# Nanobody mutations against an Algoriphagus TonB family protein

The starting nanobody sits across helices and strands of its target, a TonB family C-terminal domain-containing protein from Algoriphagus. All structures and binding effects described here are computed predictions rather than measurements.

Target: MKTNAKPIIMTTLMMFMIFFMNVQEGTAQTQEVHQEVDVMPQPPGGMSGLMAFMSENLKYPEQAKEKGVEGVVIVSFVVQKDGSISNPEILRGIGAGCDEEAIRVVKAFPSWTPGEKDGEKVNTQIQLPVKYML

Starting binder: QWQLVESGGGLVQAGGSLRLSCTASGFTFSAYIMGWYRQTAGNEREWVAFIFPVGSAWYADSVKGRFTISRDNAKNTVYLQMNSLKPEDTAVYYCATTDLRPRVGRDPRDYWGQGTPVTVSS

In silico complex, binder last:
Amino acid sequence: MKTNAKPIIMTTLMMFMIFFMNVQEGTAQTQEVHQEVDVMPQPPGGMSGLMAFMSENLKYPEQAKEKGVEGVVIVSFVVQKDGSISNPEILRGIGAGCDEEAIRVVKAFPSWTPGEKDGEKVNTQIQLPVKYML
Amino acid sequence: QWQLVESGGGLVQAGGSLRLSCTASGFTFSAYIMGWYRQTAGNEREWVAFIFPVGSAWYADSVKGRFTISRDNAKNTVYLQMNSLKPEDTAVYYCATTDLRPRVGRDPRDYWGQGTPVTVSS
Repeated sequence: MKTNAKPIIMTTLMMFMIFFMNVQEGTAQTQEVHQEVDVMPQPPGGMSGLMAFMSENLKYPEQAKEKGVEGVVIVSFVVQKDGSISNPEILRGIGAGCDEEAIRVVKAFPSWTPGEKDGEKVNTQIQLPVKYML
Repeated sequence: QWQLVESGGGLVQAGGSLRLSCTASGFTFSAYIMGWYRQTAGNEREWVAFIFPVGSAWYADSVKGRFTISRDNAKNTVYLQMNSLKPEDTAVYYCATTDLRPRVGRDPRDYWGQGTPVTVSS
């Protein structure tokens, strides 16, 4: 039994047009950033992996060491639904190069596991405390 | 000096609930990551949950959906709400601080409470 090629061709073209329109509209929209989610983003290797990464990559700025500057820097960033890191900014700084160093290290993160809300991967805001102690 | 004091442990039947508390002093509590760990006899301590200063929380797979960590920065207190308890949750529970710091400088110190025992009977 052979189907009529005319109906198949029309159906295929309509499906492609609908699919492309839906995909383009979805990709063109700004995605919401969530502060509360059902499943939080996971740092690479969990807390132990995050501690190791910070220990190996975060440097105490010489200016801060010379001036005896200590404290906690709070860095905000977004874990995108693809796991990439974006929008790092300082929420609480201590100066003396510590704030800039915290931003540098956050920008150097490997991908995180994204957060989930209602079974879907979502963009999630993280506020990371970075401690400087002599 | 830093102090962490746990409370709220006890004996509970399987399926029951307990709420643990940990009150901190001697440091700027609101700036630190706080965590709960547990230890069964003859085993290493395992992490259970931790919470960032602004409330983001992470859980071990074994407790997800049953346990909730929270904090009250005004009271310098971190909580662990434990629901749907199972006999395998039987352990001594400890709260602790966790730090993210550079390799150079003072090494982080794990500040631990004395622990609060939890027994879940079948």

Numbering is sequential along each chain, not by an antibody scheme. The binder's CDR1 and CDR2 lie against target strand residues I126 to K131, with CDR2 also reaching target M40 and M47. CDR3 covers the target's helical L50, M51 and M54, a neighboring loop and the C-terminus. Each mutant is built from and compared with the reference, the best design so far, initially this one.

## A57V

Q: Binder A57 in CDR2 only grazes target M40. If A57V were made, would predicted binding suffer?

A: Yes, it would, so the reference stays. The mutant has no reliable modelled placement. Branched valine may fit this position poorly, but no contact establishes that.

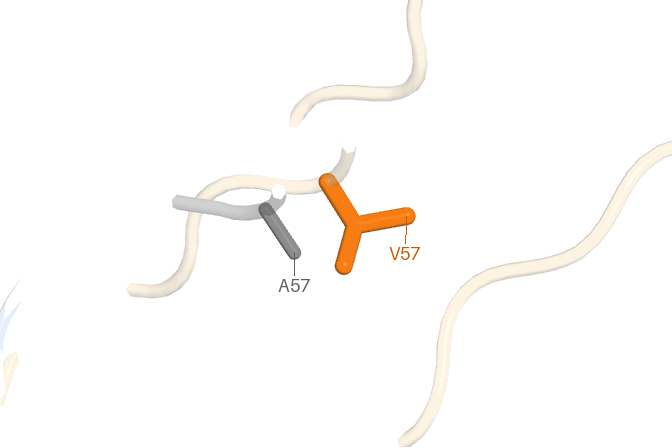
A57V, with the old side chain gray and the new orange; target residues, blue in other close-ups, are too distant to draw. Throughout, dashed lines are the polar contacts of just the one model drawn; the discussion ignores those that don't recur across predictions.

## R103Q

Q: Binder R103 in CDR3 shares a backbone-to-backbone hydrogen bond with target S55. Were the binder to carry R103Q, how would it fare?

A: It is predicted to fare worse than the reference and is dropped. Its pose is uncertain, and since glutamine has the same backbone, the original contact does not explain the loss.

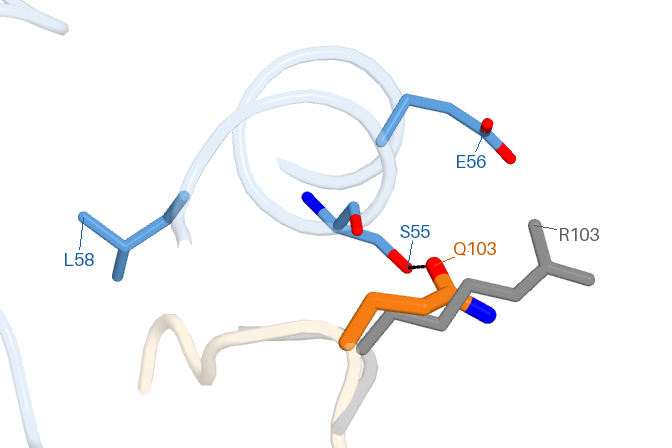
R103Q beside target S55, E56 and L58.

## R101S

Q: Binder R101 in CDR3 rests against target K131 and M133. Is predicted binding better after R101S, or not?

A: It is worse, so arginine stays. No dependable pose emerges, but serine is probably too short to replace the packing of arginine's long chain.

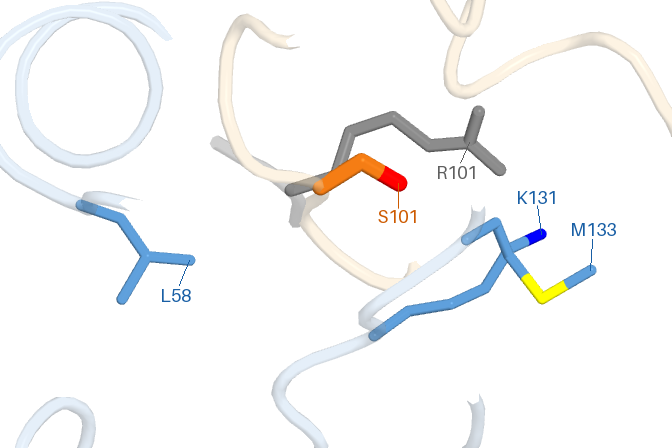
R101S near target L58, K131 and M133.

## P102S

Q: Binder P102 in CDR3 nestles among target L58, K59, Y60 and Y132. Is P102S worth synthesizing for tighter binding?

A: No, it is expected to bind worse and is set aside. Its contacts are unresolved. Proline supplies a nonpolar ring and restricts the backbone, and serine plausibly loses both benefits.

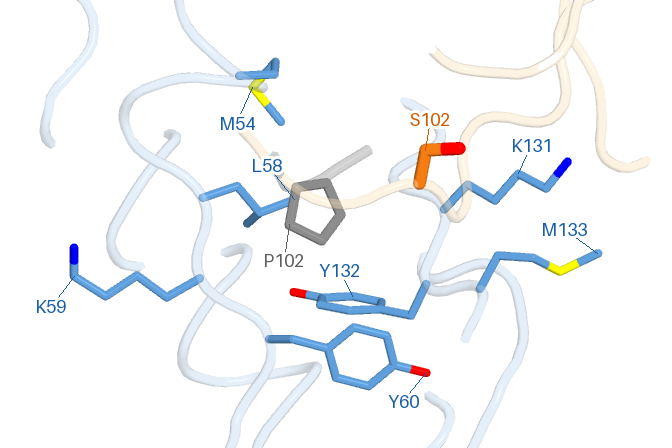
P102S laid onto the reference pose, near target L58, K59, Y60 and Y132.

## P102L

Q: Binder P102's site, by target L58, Y60 and Y132, is largely hydrophobic. If P102L were made, would modelled binding suffer?

A: Yes, and proline remains. The mutant cannot be placed with confidence. Leucine is nonpolar too, which suggests that proline's compact shape or rigidity matters beyond hydrophobicity.

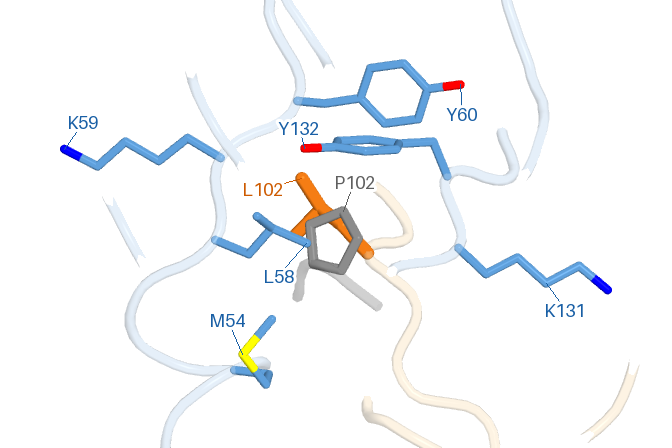
P102L among target M54, L58, Y60 and Y132.

## R101I

Q: With R101I replacing the binder arginine that lies along target K131 and M133, how would the design fare?

A: Worse than the reference, by prediction, so the mutation is dropped. There is no trustworthy pose to inspect. With serine also losing, arginine's reach, flexibility or charge may be what counts.

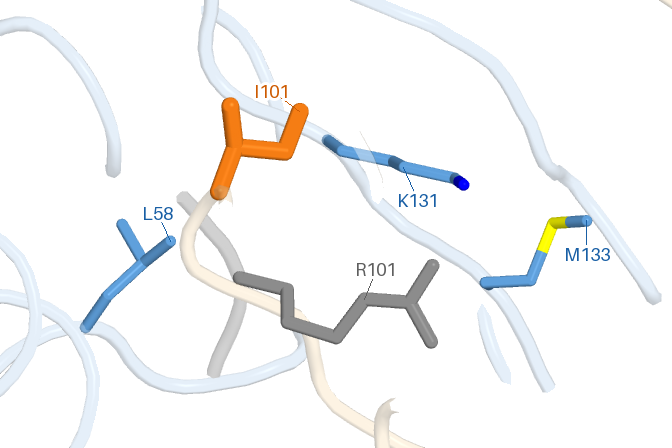
R101I overlaid on the reference pose, with target L58, K131 and M133.

## V54L/P102I

Q: Binder V54 in CDR2 touches target Q127, while binder P102 contacts target L58 to Y60 and Y132. Is computed binding better after V54L/P102I?

A: No, it is worse, and neither mutation is kept. The binding geometry is uncertain. The other proline replacements make P102I a suspect, but its effect cannot be separated from that of V54L.

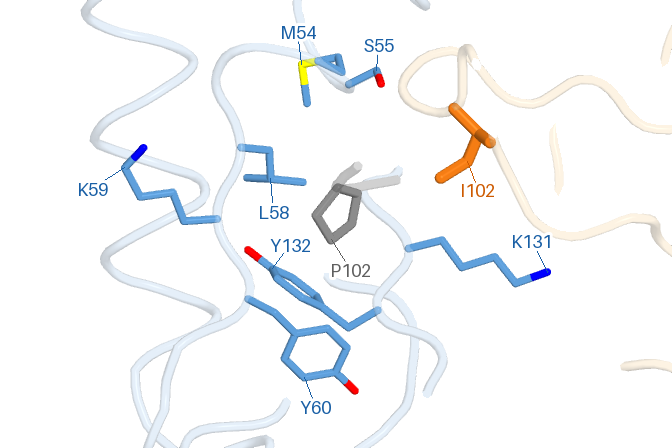
P102I superimposed on the reference pose, near target L58, Y60 and Y132.

## L100Q

Q: Binder L100 in CDR3 sits against target L50, M51, M54 and L128, and its backbone hydrogen-bonds to that of target K131. Is L100Q worth making for tighter binding?

A: No, predicted binding is worse, so leucine stays. No convincing pose results. Burying a polar amide in this hydrophobic patch would probably sacrifice hydrogen bonds to water without replacing them.

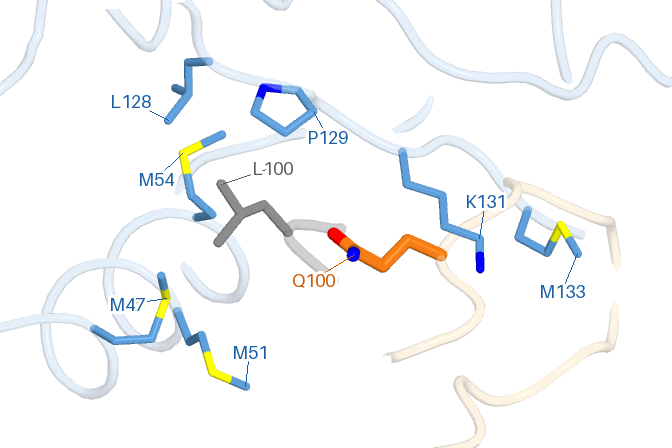
L100Q laid onto the reference pose, with target M51, M54, L128 and K131.

## P102D

Q: Binder P102 lies against target L58, K59, Y60 and Y132. If P102D put a carboxylate there, would binding suffer?

A: Yes, it is predicted to, and the reference stands. The new contacts are unknown. Like the other replacements, aspartate removes the ring, and its charge probably suits the nonpolar surroundings poorly.

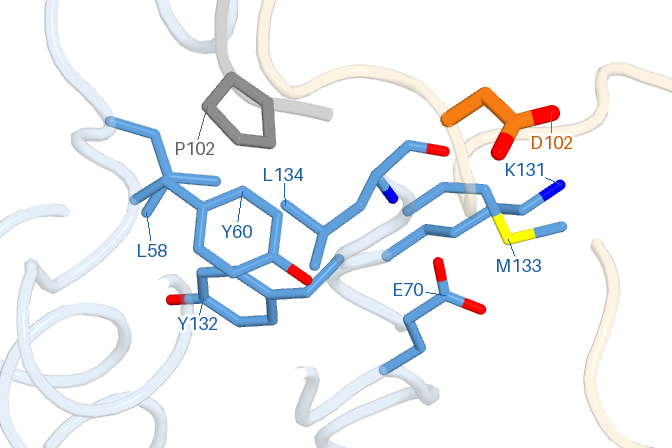
P102D overlaid on the reference pose, near target L58, Y60, E70 and Y132.

## V54S

Q: Binder V54 leans on Q127 in the target strand. Were the binder to carry V54S, how would it compare?

A: It is expected to bind worse than the reference, so valine stays. Its placement is unreliable, but smaller, polar serine may lose the packing that valine's methyl groups provide.

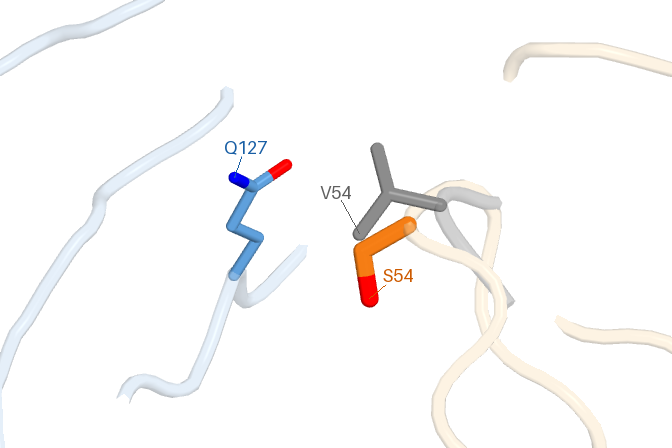
V54S superimposed on the reference pose, beside target Q127.

## A31E

Q: Binder A31 in CDR1 makes only glancing contact with target V72. Is predicted binding better after A31E, or not?

A: Better, yes, and this mutant becomes the reference. Binder E31 packs against target V72 and forms a salt bridge with target K131. The gain probably comes from a longer side chain that both adds contact and reaches a complementary charge.

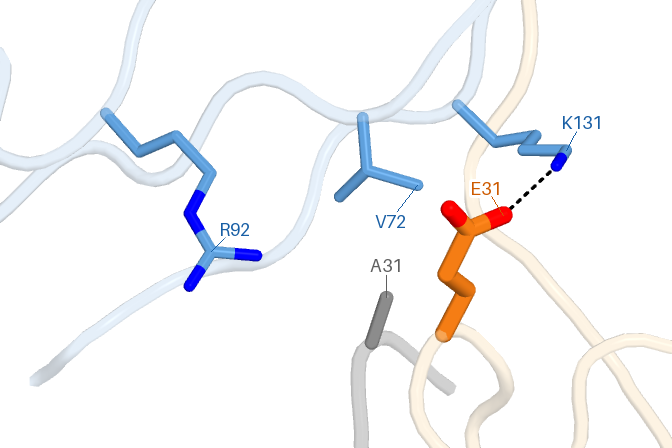
A31E with target V72, R92 and K131.

## S56Q

Q: Binder S56 in CDR2 just brushes target M40. Is S56Q worth synthesizing if the goal is tighter binding?

A: Yes, predicted binding is far better, making this the new reference. Binder Q56 rests on target M40 and hydrogen-bonds to the backbone of target Q125 and Q127. Glutamine's amide can both donate and accept hydrogen bonds, and apparently reaches strand atoms that serine cannot. Elsewhere, binder R106 regains the packing on target L134 and the hydrogen bond to its backbone seen in the starting design.

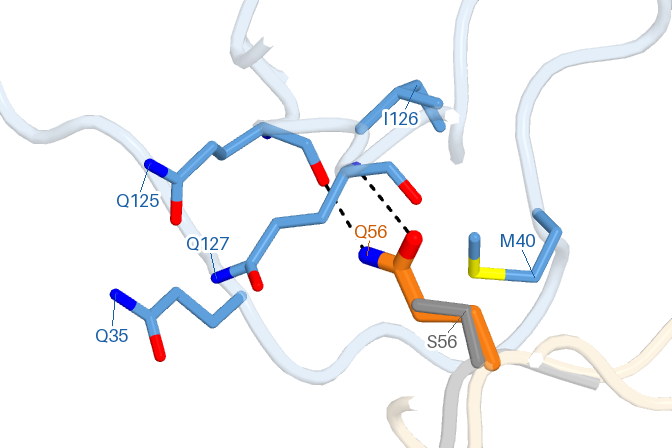
S56Q near target M40, Q125, I126 and Q127.

## A57G/R103H

Q: In the reference, binder A57 scarcely meets target M40, and binder R103 hydrogen-bonds to target S55. If A57G/R103H were made, would binding suffer?

A: No, it is predicted to hold about steady, and the reference is unchanged. Binder G57 still only grazes target M40, while binder H103 bonds backbone to backbone with target S55. Similar contacts may explain the similar result, although opposing effects could cancel. They do not explain why histidine is tolerated in this pair when glutamine fares worse in the starting design.

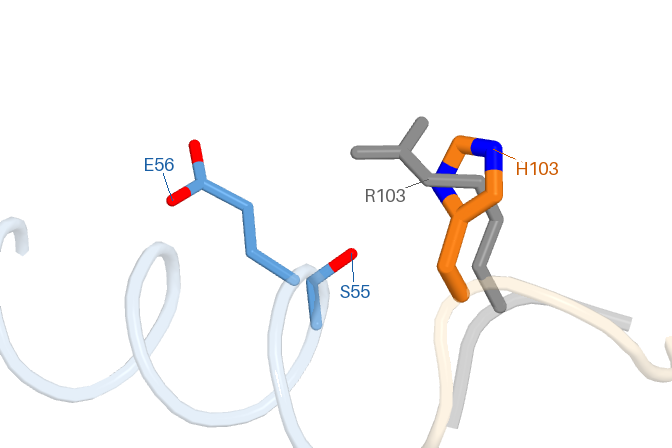
R103H beside target S55 and E56.

## F50W/D107R

Q: Binder F50 in CDR2 now contacts target M47 and M51, while binder D107 in CDR3 has no consistent target contact. How would F50W/D107R fare?

A: Better than the reference in the prediction, so both mutations carry forward. Binder W50 meets the same methionines, and binder R107 also lacks a steady target partner. Binder R103's hydrogen bond to target S55 returns to a backbone-to-backbone form. Tryptophan's broader ring may cover the methionines better, or the charge reversal may help indirectly; neither mutation is tested alone.

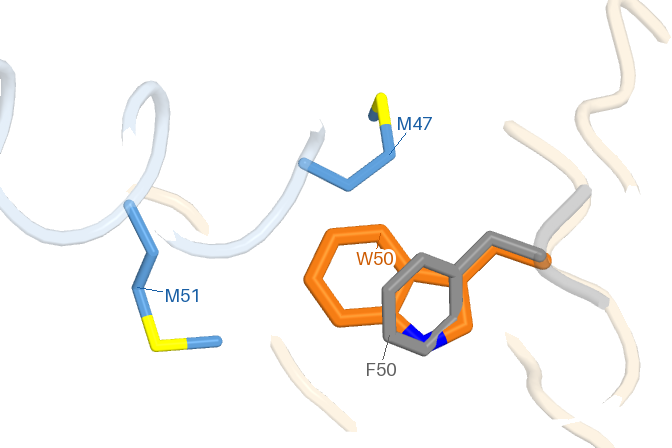
F50W against target M47 and M51.

## F52L/T98E

Q: Binder F52 in CDR2 spans target M47, L128 and P129, while binder T98 in CDR3 lightly touches target M51. Is modelled binding better after F52L/T98E, or not?

A: It is worse, so the reference holds. Binder L52 retains only target L128, binder E98 hardly touches target M51, and binder E31 loses its salt bridge to target K131. Lost aromatic coverage and a new charge near the hydrophobic patch are both plausible causes, which this pair cannot distinguish.

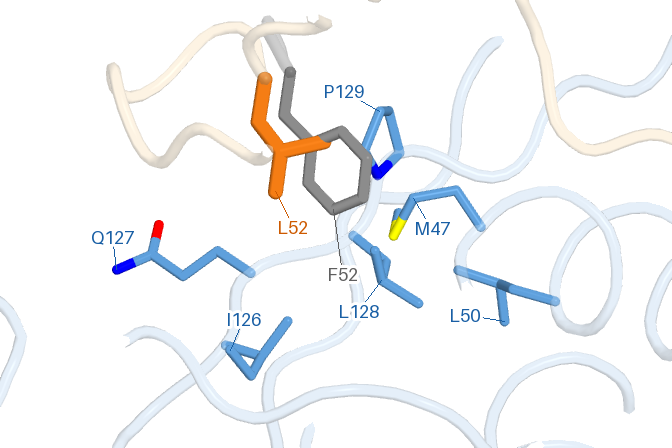
F52L with target M47, L128 and P129.

## A31E/F50W/S56Q/D107R

The best design overall carries these four mutations. It is predicted to bind far better than the start, with a confidently modelled interface.

Final binder: QWQLVESGGGLVQAGGSLRLSCTASGFTFSEYIMGWYRQTAGNEREWVAWIFPVGQAWYADSVKGRFTISRDNAKNTVYLQMNSLKPEDTAVYYCATTDLRPRVGRRPRDYWGQGTPVTVSS

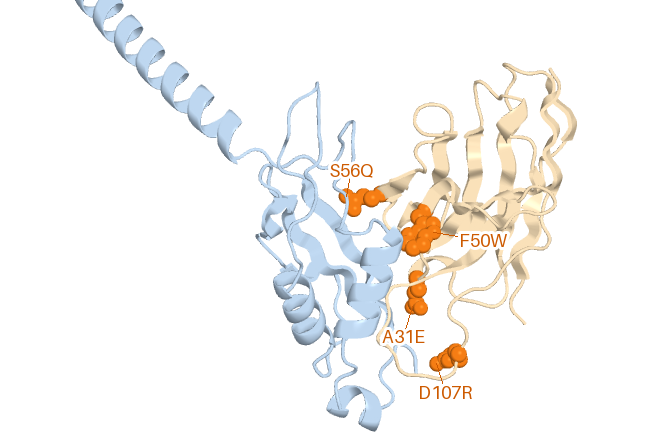
The whole final complex, with the target pale blue, the binder pale orange and the A31E/F50W/S56Q/D107R side chains as orange spheres.

## What this target wants from a binder

The predictions favor hydrophobic coverage of the target's methionine-rich face. Binder L100 occupies the patch at target L50, M51, M54 and L128, while the binder's aromatic W47, W50, F52 and W58 gather around target M47. Support for W50 comes only in combination with binder R107.

Around that core, they favor polar side chains long enough to reach a partner: glutamine at binder position 56 for the target strand's backbone, and glutamate at binder position 31 for target K131. They also favor keeping the binder's compact P102 against target Y60 and Y132, its long R101 along target K131 and M133, and its nonpolar V54 on target Q127.

On the binder, the predictions argue against replacing P102, putting polar glutamine at 100, shortening R101, or introducing serine at 54, valine at 57 or glutamine at 103. The F52L/T98E pair is likewise best avoided.